The target is a chitin-binding type-2 domain-containing protein.

Target sequence: MTFLAVFAAATLLSLAHGETNCAALPDGHYSIGCKVYDVCTNHVLTTVECPINKVYNNVTKQCDYQNHVAPPCGLVRDCTHKADGSYVDLTLNCTSYYTCSHHVYFGHNFCTPGTVFDETLGTCVWPVDAKPPCGTKTP

Starting minibinder sequence: MRRKVKMRKEDGNYYFTDDIGTQMEYAPDVSLERIEKHLKKEAERTGDPMFYEAYEEVRKELQ

Co-folded model of the target and the binder:
């Protein structure tokens, strides 16, 4: 008879999930995160989950590759006023860096877990070796 | 010492992962020849074997 406690926990998690109420909303696309969006069609809900290498693109209203999508879900960064080089990705809390080449976004490198990019050193290091704001190295 | 690096191409986009989940990716209009140059430069600059292993994968693809 302890079965009910397990069900209550599962039910609570389901209720915390949240749902788009298509009956009360115009038809269209409703972002609920970077990997999932809802579509209301004739006031009927369909939920779309993006493939592993794609995220929701709020401009195109569909899943696109991360390197085509602007922040916060995507990896495209604005290089138009930046010289060639590597730049810390503050949007991802310094855990990656991006490369600009000829004022165009060239790509992204993700630091080994636990490390952060230091622009002075030009590489990912442990936070104790990186200067603020990304690390804790004292002058 | 030896990282197992995998290169993947999807719709003209190049991605690199290693066996601990480290990731690199390039913008969709970057040629494999430009990727090769960048990986070689980064391998020499950083000494990180991830870049050298990724560079070798690109060289195999270009041959």
């Amino acid at each position: 008879m302890t079965f009910l406690a397990v069900f209550a926990a599962a039910t609570l998690l389901s209720l915390a999930h949240g749902e788009t109420n298509c009956a009360a909303l115009p038809d269209g696309h409703y972002s609920i995160g970077c990997k999932v969006y809802d579509v209301c069609t004739n006031h009927v809900l369909t939920t779309v989950e993006c493939p592993i290498n794609k995220v929701y693109n709020n401009v195109t209203k569909q899943c696109d590759y991360q390197n085509h999508v602007a922040p916060p879900c995507g990896l495209v960064r604005d290089c138009t006023h930046k010289a060639d080089g590597s730049y810390v990705d503050l949007t991802l809390n310094c855990t990656s860096y991006y490369t600009c080449s000829h004022h165009v976004y060239f790509g992204h490198n993700f630091c080994t877990p636990g490390t952060v990019f230091d622009e002075t050193l030009g590489t990912c290091v442990w936070p104790v070796d990186a200067k603020p704001p990304c690390g804790t190295k004292t002058p | 010492m030896r990282r197992k690096v995998k290169m993947r191409k999807e719709d003209g986009n190049y991605y690199f992962t290693d066996d601990i989940g480290t990731q690199m990716e390039y913008a969709p209009d970057v040629s494999l020849e430009r990727i090769e140059k960048h990986l070689k430069k980064e391998a020499e600059r950083t000494g990180d074997p991830m870049f050298y292993e990724a560079y070798e994968e690109v060289r195999k693809e270009l041959q």

All structures and binding effects described here are predicted by computation, and none has been measured in a laboratory.

## Round 1: Asp11

The binder's Asp11 sits in a loop against the target's Tyr65. What happens on changing aspartate 11 to isoleucine?

The substitution is predicted to weaken binding, and the variant cannot be placed reliably on the target. A polar group may suit this spot beside the tyrosine better than a branched hydrocarbon. The starting design remains the baseline.

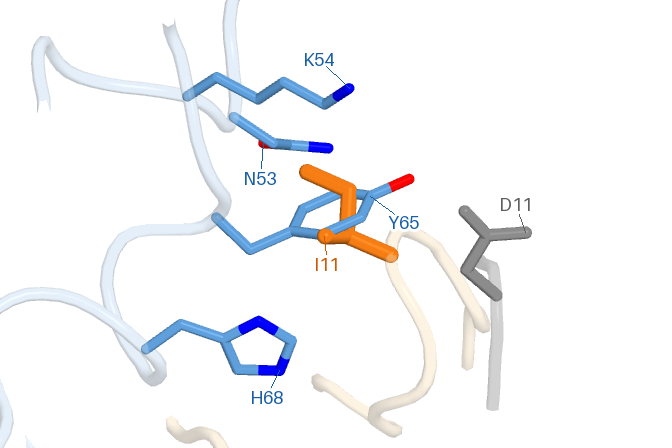
Aspartate 11 to isoleucine, overlaid on the earlier pose near target Tyr65 and His68, with the old side chain gray, the new one orange and target residues blue. Dashes in these pictures mark polar contacts in a single prediction; the text goes by what most predictions agree on, which may be fewer bonds.

## Round 2: Glu25

In the binder's third strand, Glu25 touches target Leu75 and pairs its backbone with target His108. How does glutamate 25 to methionine fare?

It brings a predicted gain and becomes the baseline. Met25 keeps both contacts and also reaches target Phe110, while binder Asn13 gains a hydrogen bond to target His68. A flexible, nonpolar chain probably suits the leucine and phenylalanine better than a charge does.

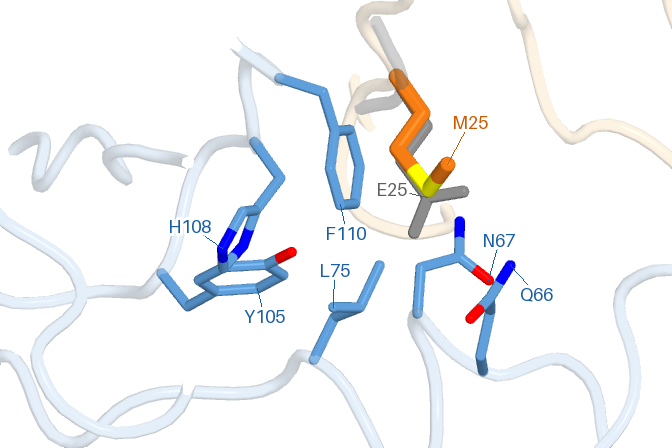
Glutamate 25 to methionine, with target Leu75, His108 and Phe110.

## Round 3: Tyr26

Next along the binder's strand, Tyr26 lies against target Phe106 and hydrogen-bonds through its backbone to target Asn67. What follows from tyrosine 26 to lysine?

The result is a large predicted loss, with no dependable model of the complex. Lysine's charged, slender chain is likely a poor replacement for a ring beside the phenylalanine.

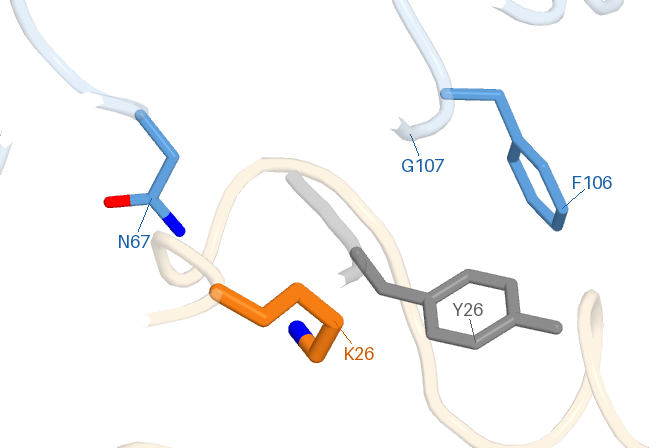
Tyrosine 26 to lysine, overlaid on the earlier pose near target Asn67 and Phe106.

## Round 4: Ala27

The binder's loop residue Ala27 touches target Tyr105 and Phe106, pairing backbones with the latter. What does alanine 27 to isoleucine do?

It is predicted to weaken binding greatly, and the binder's position becomes uncertain. Where the backbones approach so closely, a bulky side chain may be hard to accommodate.

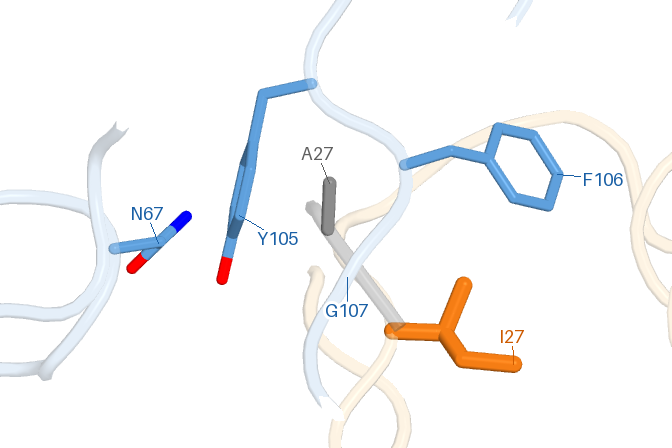
Alanine 27 to isoleucine, with target Asn67, Tyr105 and Phe106.

## Round 5: Thr22

Thr22, in the binder's third strand, forms a hydrogen bond with target Thr112. Does threonine 22 to serine make a difference?

It is predicted to be beneficial and is carried forward. Serine keeps the bond, binder Ile20 now touches target Thr112, and binder Arg34 loses a hydrogen bond to target Ser101. Removing a methyl group may let this end of the strand settle more comfortably.

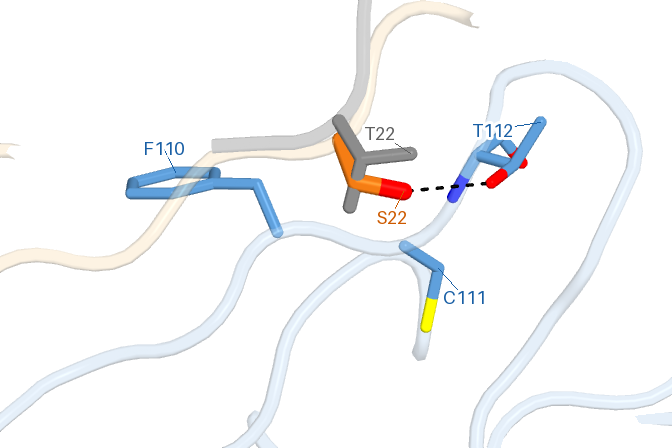
Threonine 22 to serine, with target Phe110, Cys111 and Thr112.

## Round 6: Glu10

In the binder's first strand, Glu10 rests against target Tyr65. What comes of shortening glutamate 10 to aspartate?

The substitution is predicted to be neutral, so the baseline stands. Asp10 keeps the contact and adds a hydrogen bond to the tyrosine, but binder Asp11 loses its own, so the two effects plausibly cancel.

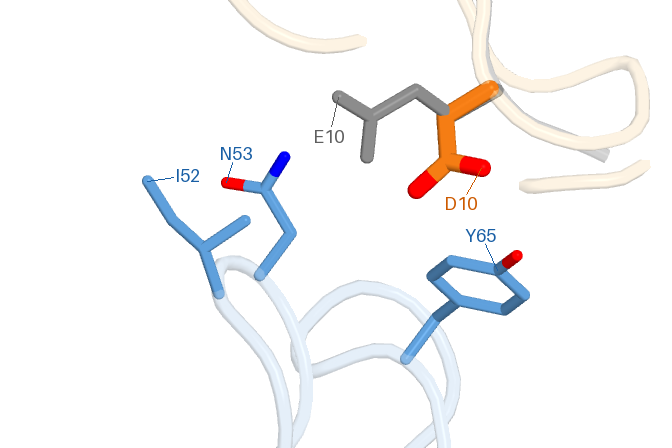
Glutamate 10 to aspartate, with target Asn53 and Tyr65.

## Round 7: Met24

Met24, in the binder's third strand, leans on target Asn109. How does the design respond to methionine 24 to isoleucine?

Predicted binding is about the same, and methionine stays. Isoleucine touches the same asparagine, apparently trading one nonpolar contact for a similar one.

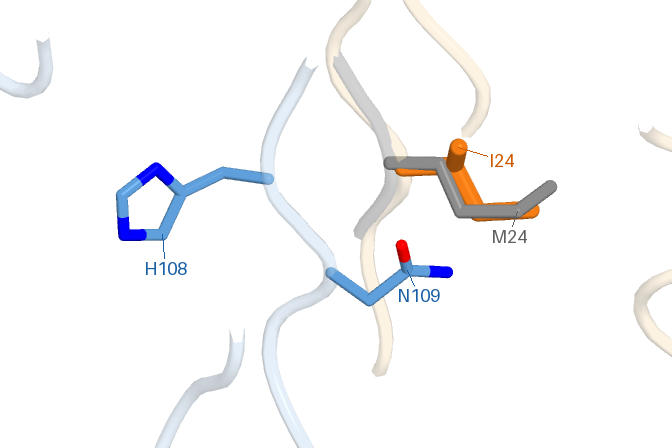
Methionine 24 to isoleucine, with target His108 and Asn109.

## Round 8: Arg45

From the binder's first helix, Arg45 hydrogen-bonds to the backbone of target Gly122. What is the effect of arginine 45 to glutamine?

It is predicted to be deleterious. Gln45 has no consistent contact with the target, probably because it lacks arginine's reach. Binder Arg34 regains its bond to target Ser101, but this does not make up the difference.

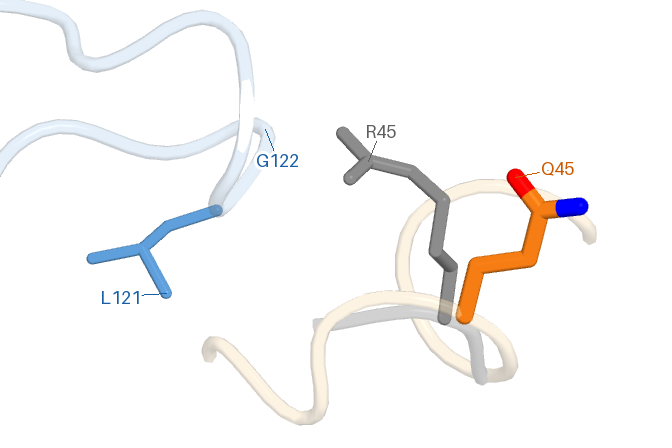
Arginine 45 to glutamine, with target Leu121 and Gly122.

## Round 9: Ala27

Binder Ala27 still sits against target Tyr105 and Phe106. Where does alanine 27 to leucine lead?

It leads to a large predicted loss. Leucine keeps alanine's contacts and adds target Asn67, and the binder's first helix gains contacts too, but binder Pro28 loses touch with that asparagine. The larger side chain may displace the loop, so added contacts need not mean a better fit.

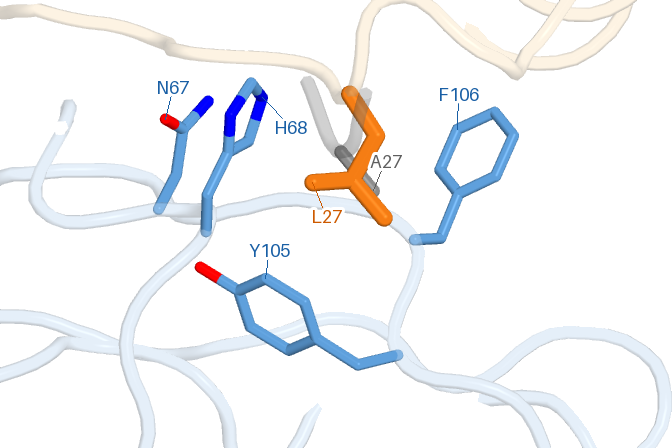
Alanine 27 to leucine, with target Asn67, Tyr105 and Phe106.

## Round 10: Tyr15

Tyr15, in the binder's second strand, only grazes target Tyr65 and Asn67. What should we expect from tyrosine 15 to glutamate?

The predicted effect is neutral, and the substitution is not kept. Glu15 makes no lasting target contact, binder Asn13 loses its hydrogen bond to target Asn67, and binder Arg34 gains one to target Ser101. The ring seems to contribute little to the interface.

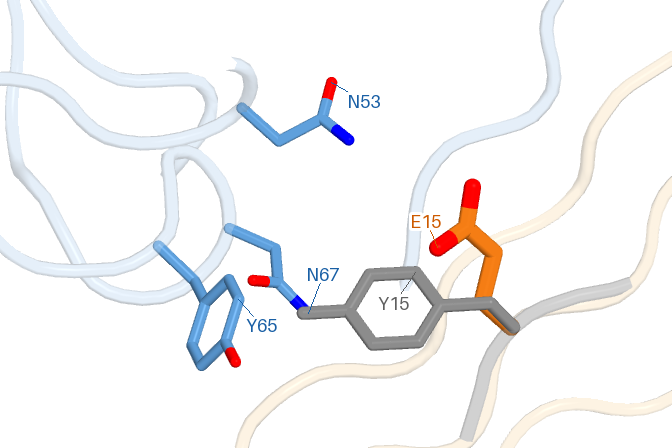
Tyrosine 15 to glutamate, with target Tyr65 and Asn67.

## Round 11: Tyr26

Binder Tyr26 meets target Phe106, and its backbone bonds to target Asn67. How does tyrosine 26 to arginine turn out?

Binding is predicted to weaken sharply, and no trustworthy arrangement of the complex emerges. Arginine and lysine both remove the ring and add a positive charge, so either change could be responsible.

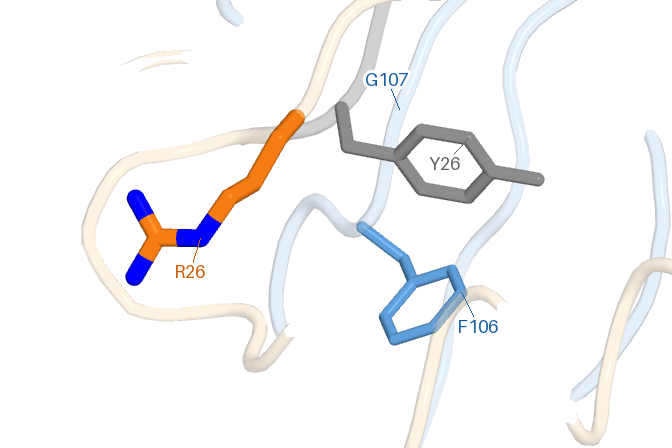
Tyrosine 26 to arginine, overlaid on the earlier pose near target Phe106 and Gly107.

## Round 12: Met24

Binder Met24 has target Asn109 as its partner. What happens with methionine 24 to tyrosine?

This is predicted to be strongly deleterious. Tyrosine still touches the asparagine, and binder Asn13 picks up target Tyr65. However, the hydrogen bonds from binder Asn13 to target His68 and from binder Ser22 to target Thr112 disappear, and binder Met25 leaves target Leu75. The bulky ring probably pushes the strand out of position.

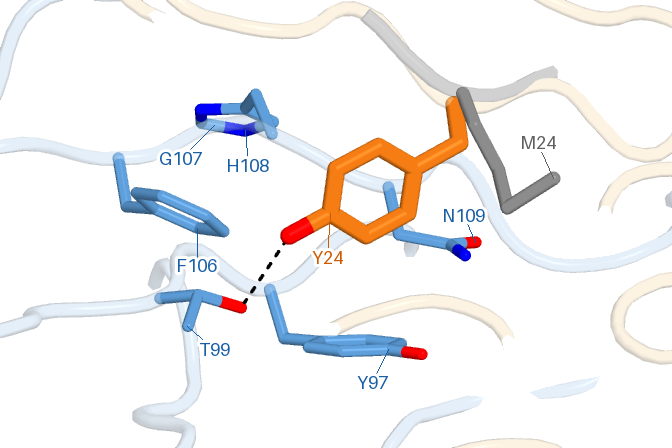
Methionine 24 to tyrosine, with target Tyr97, His108 and Asn109.

## Round 13: Ala27

Beside target Tyr105 and Phe106, binder Ala27 offers a methyl group. What does an unbranched extension, alanine 27 to methionine, bring?

It brings a predicted loss, though a smaller one than isoleucine or leucine. Met27 keeps the old contacts and reaches target Asn67, but binder Tyr26 and Pro28 both lose that residue, and binder Asn13 loses its bond to target His68. Flexibility may soften the cost of the extra bulk.

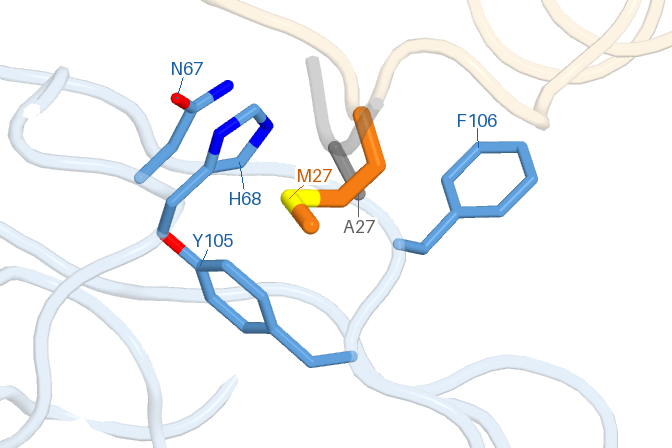
Alanine 27 to methionine, with target Asn67, His68, Tyr105 and Phe106.

## Round 14: Ala27

The same binder alanine lies close to the target backbone at Tyr105 and Phe106. How does a polar option, alanine 27 to asparagine, compare with the baseline?

It is predicted to weaken binding greatly. Asn27 adds a hydrogen bond to the backbone of target Tyr105, and other contacts appear elsewhere, yet binder Pro28 again loses target Asn67 and binder Asn13 loses its bond to target His68. Size seems to matter more than polarity here.

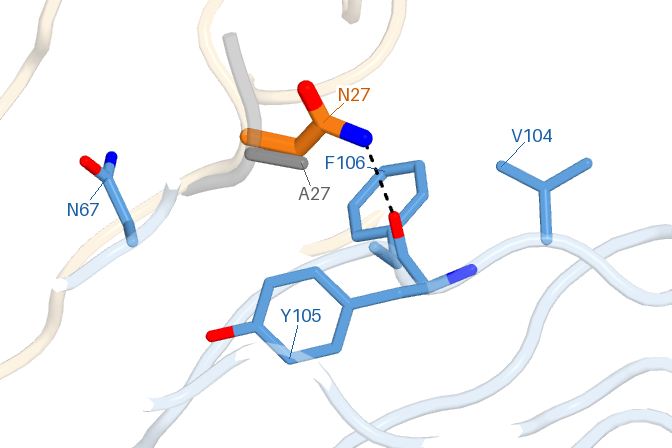
Alanine 27 to asparagine, with target Asn67, Tyr105 and Phe106.

## Round 15: Met24

Binder Met24 presents a nonpolar chain to target Asn109. What results from methionine 24 to glutamine?

The substitution is predicted to strengthen binding and joins the baseline. Gln24 keeps the contact and hydrogen-bonds to both target Asn109 and the backbone of target His108. Binder Arg34 regains its bond to target Ser101, while binder Ser22 loses its bond to target Thr112. Glutamine probably helps by offering an amide to polar neighbours at about methionine's size.

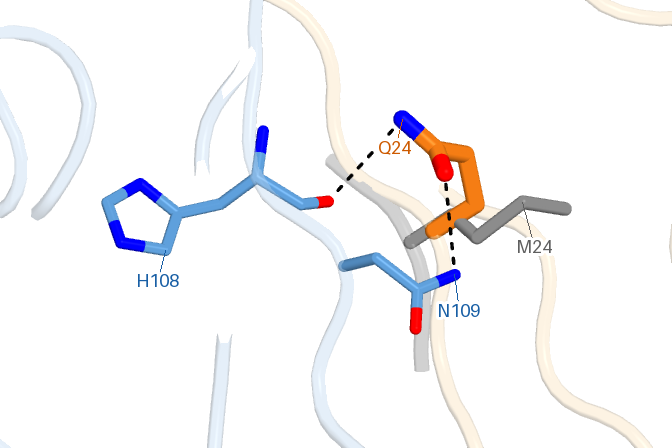
Methionine 24 to glutamine, with target His108 and Asn109.

## Round 16: Val30

The binder's loop residue Val30 touches target Phe106. What changes with valine 30 to isoleucine?

Predicted binding hardly moves, so valine stays. Ile30 touches the same ring, binder Met25 trades target Asn67 for Asn53, and binder Arg34 loses its bond to target Ser101. The extra carbon appears to be tolerated without adding anything useful.

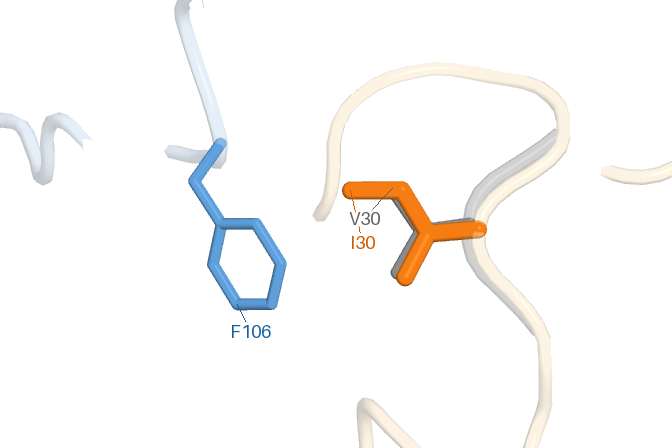
Valine 30 to isoleucine, with target Phe106.

## What the target wants from a binder

The best design combines glutamate 25 to methionine, threonine 22 to serine and methionine 24 to glutamine. It shows a large predicted gain over the start, and its interface is modelled with confidence.

Final sequence: MRRKVKMRKEDGNYYFTDDIGSQQMYAPDVSLERIEKHLKKEAERTGDPMFYEAYEEVRKELQ

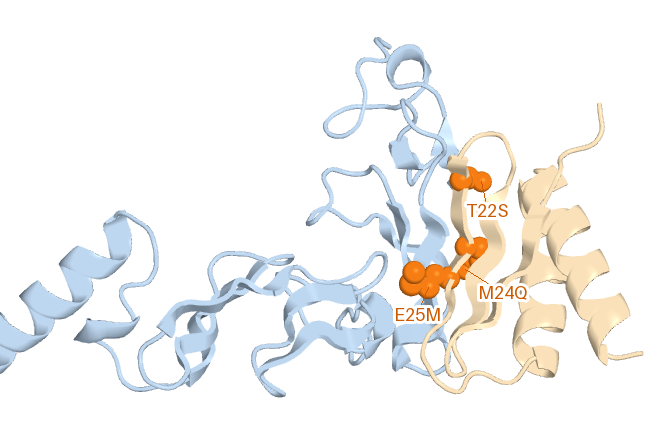
The final complex, with the target pale blue, the binder pale orange and side chains that differ from the start as orange spheres.

The predictions favor a binder that pairs its backbone at positions 23, 25 and 27 with target Phe110, His108 and Phe106. Along this stretch of the binder, they prefer serine to threonine at 22, a slim hydrogen-bonding amide at 24, and a flexible nonpolar chain at 25, facing target Leu75 and Phe110.

They also favor keeping the binder's Tyr26 and small Ala27, which join its Val30, Arg34 and His38 around target Phe106. Farther out, they support a polar Asp11 beside target Tyr65 and a long Arg45 reaching target Gly122. Binder positions 10, 15 and 30 tolerate the one substitution tried at each.

The predictions argue against enlarging binder position 27, replacing the ring at 26 with a positive side chain, or placing a bulky ring at 24. Near the paired backbones, new contacts seem to help only when the side chain also fits the available space.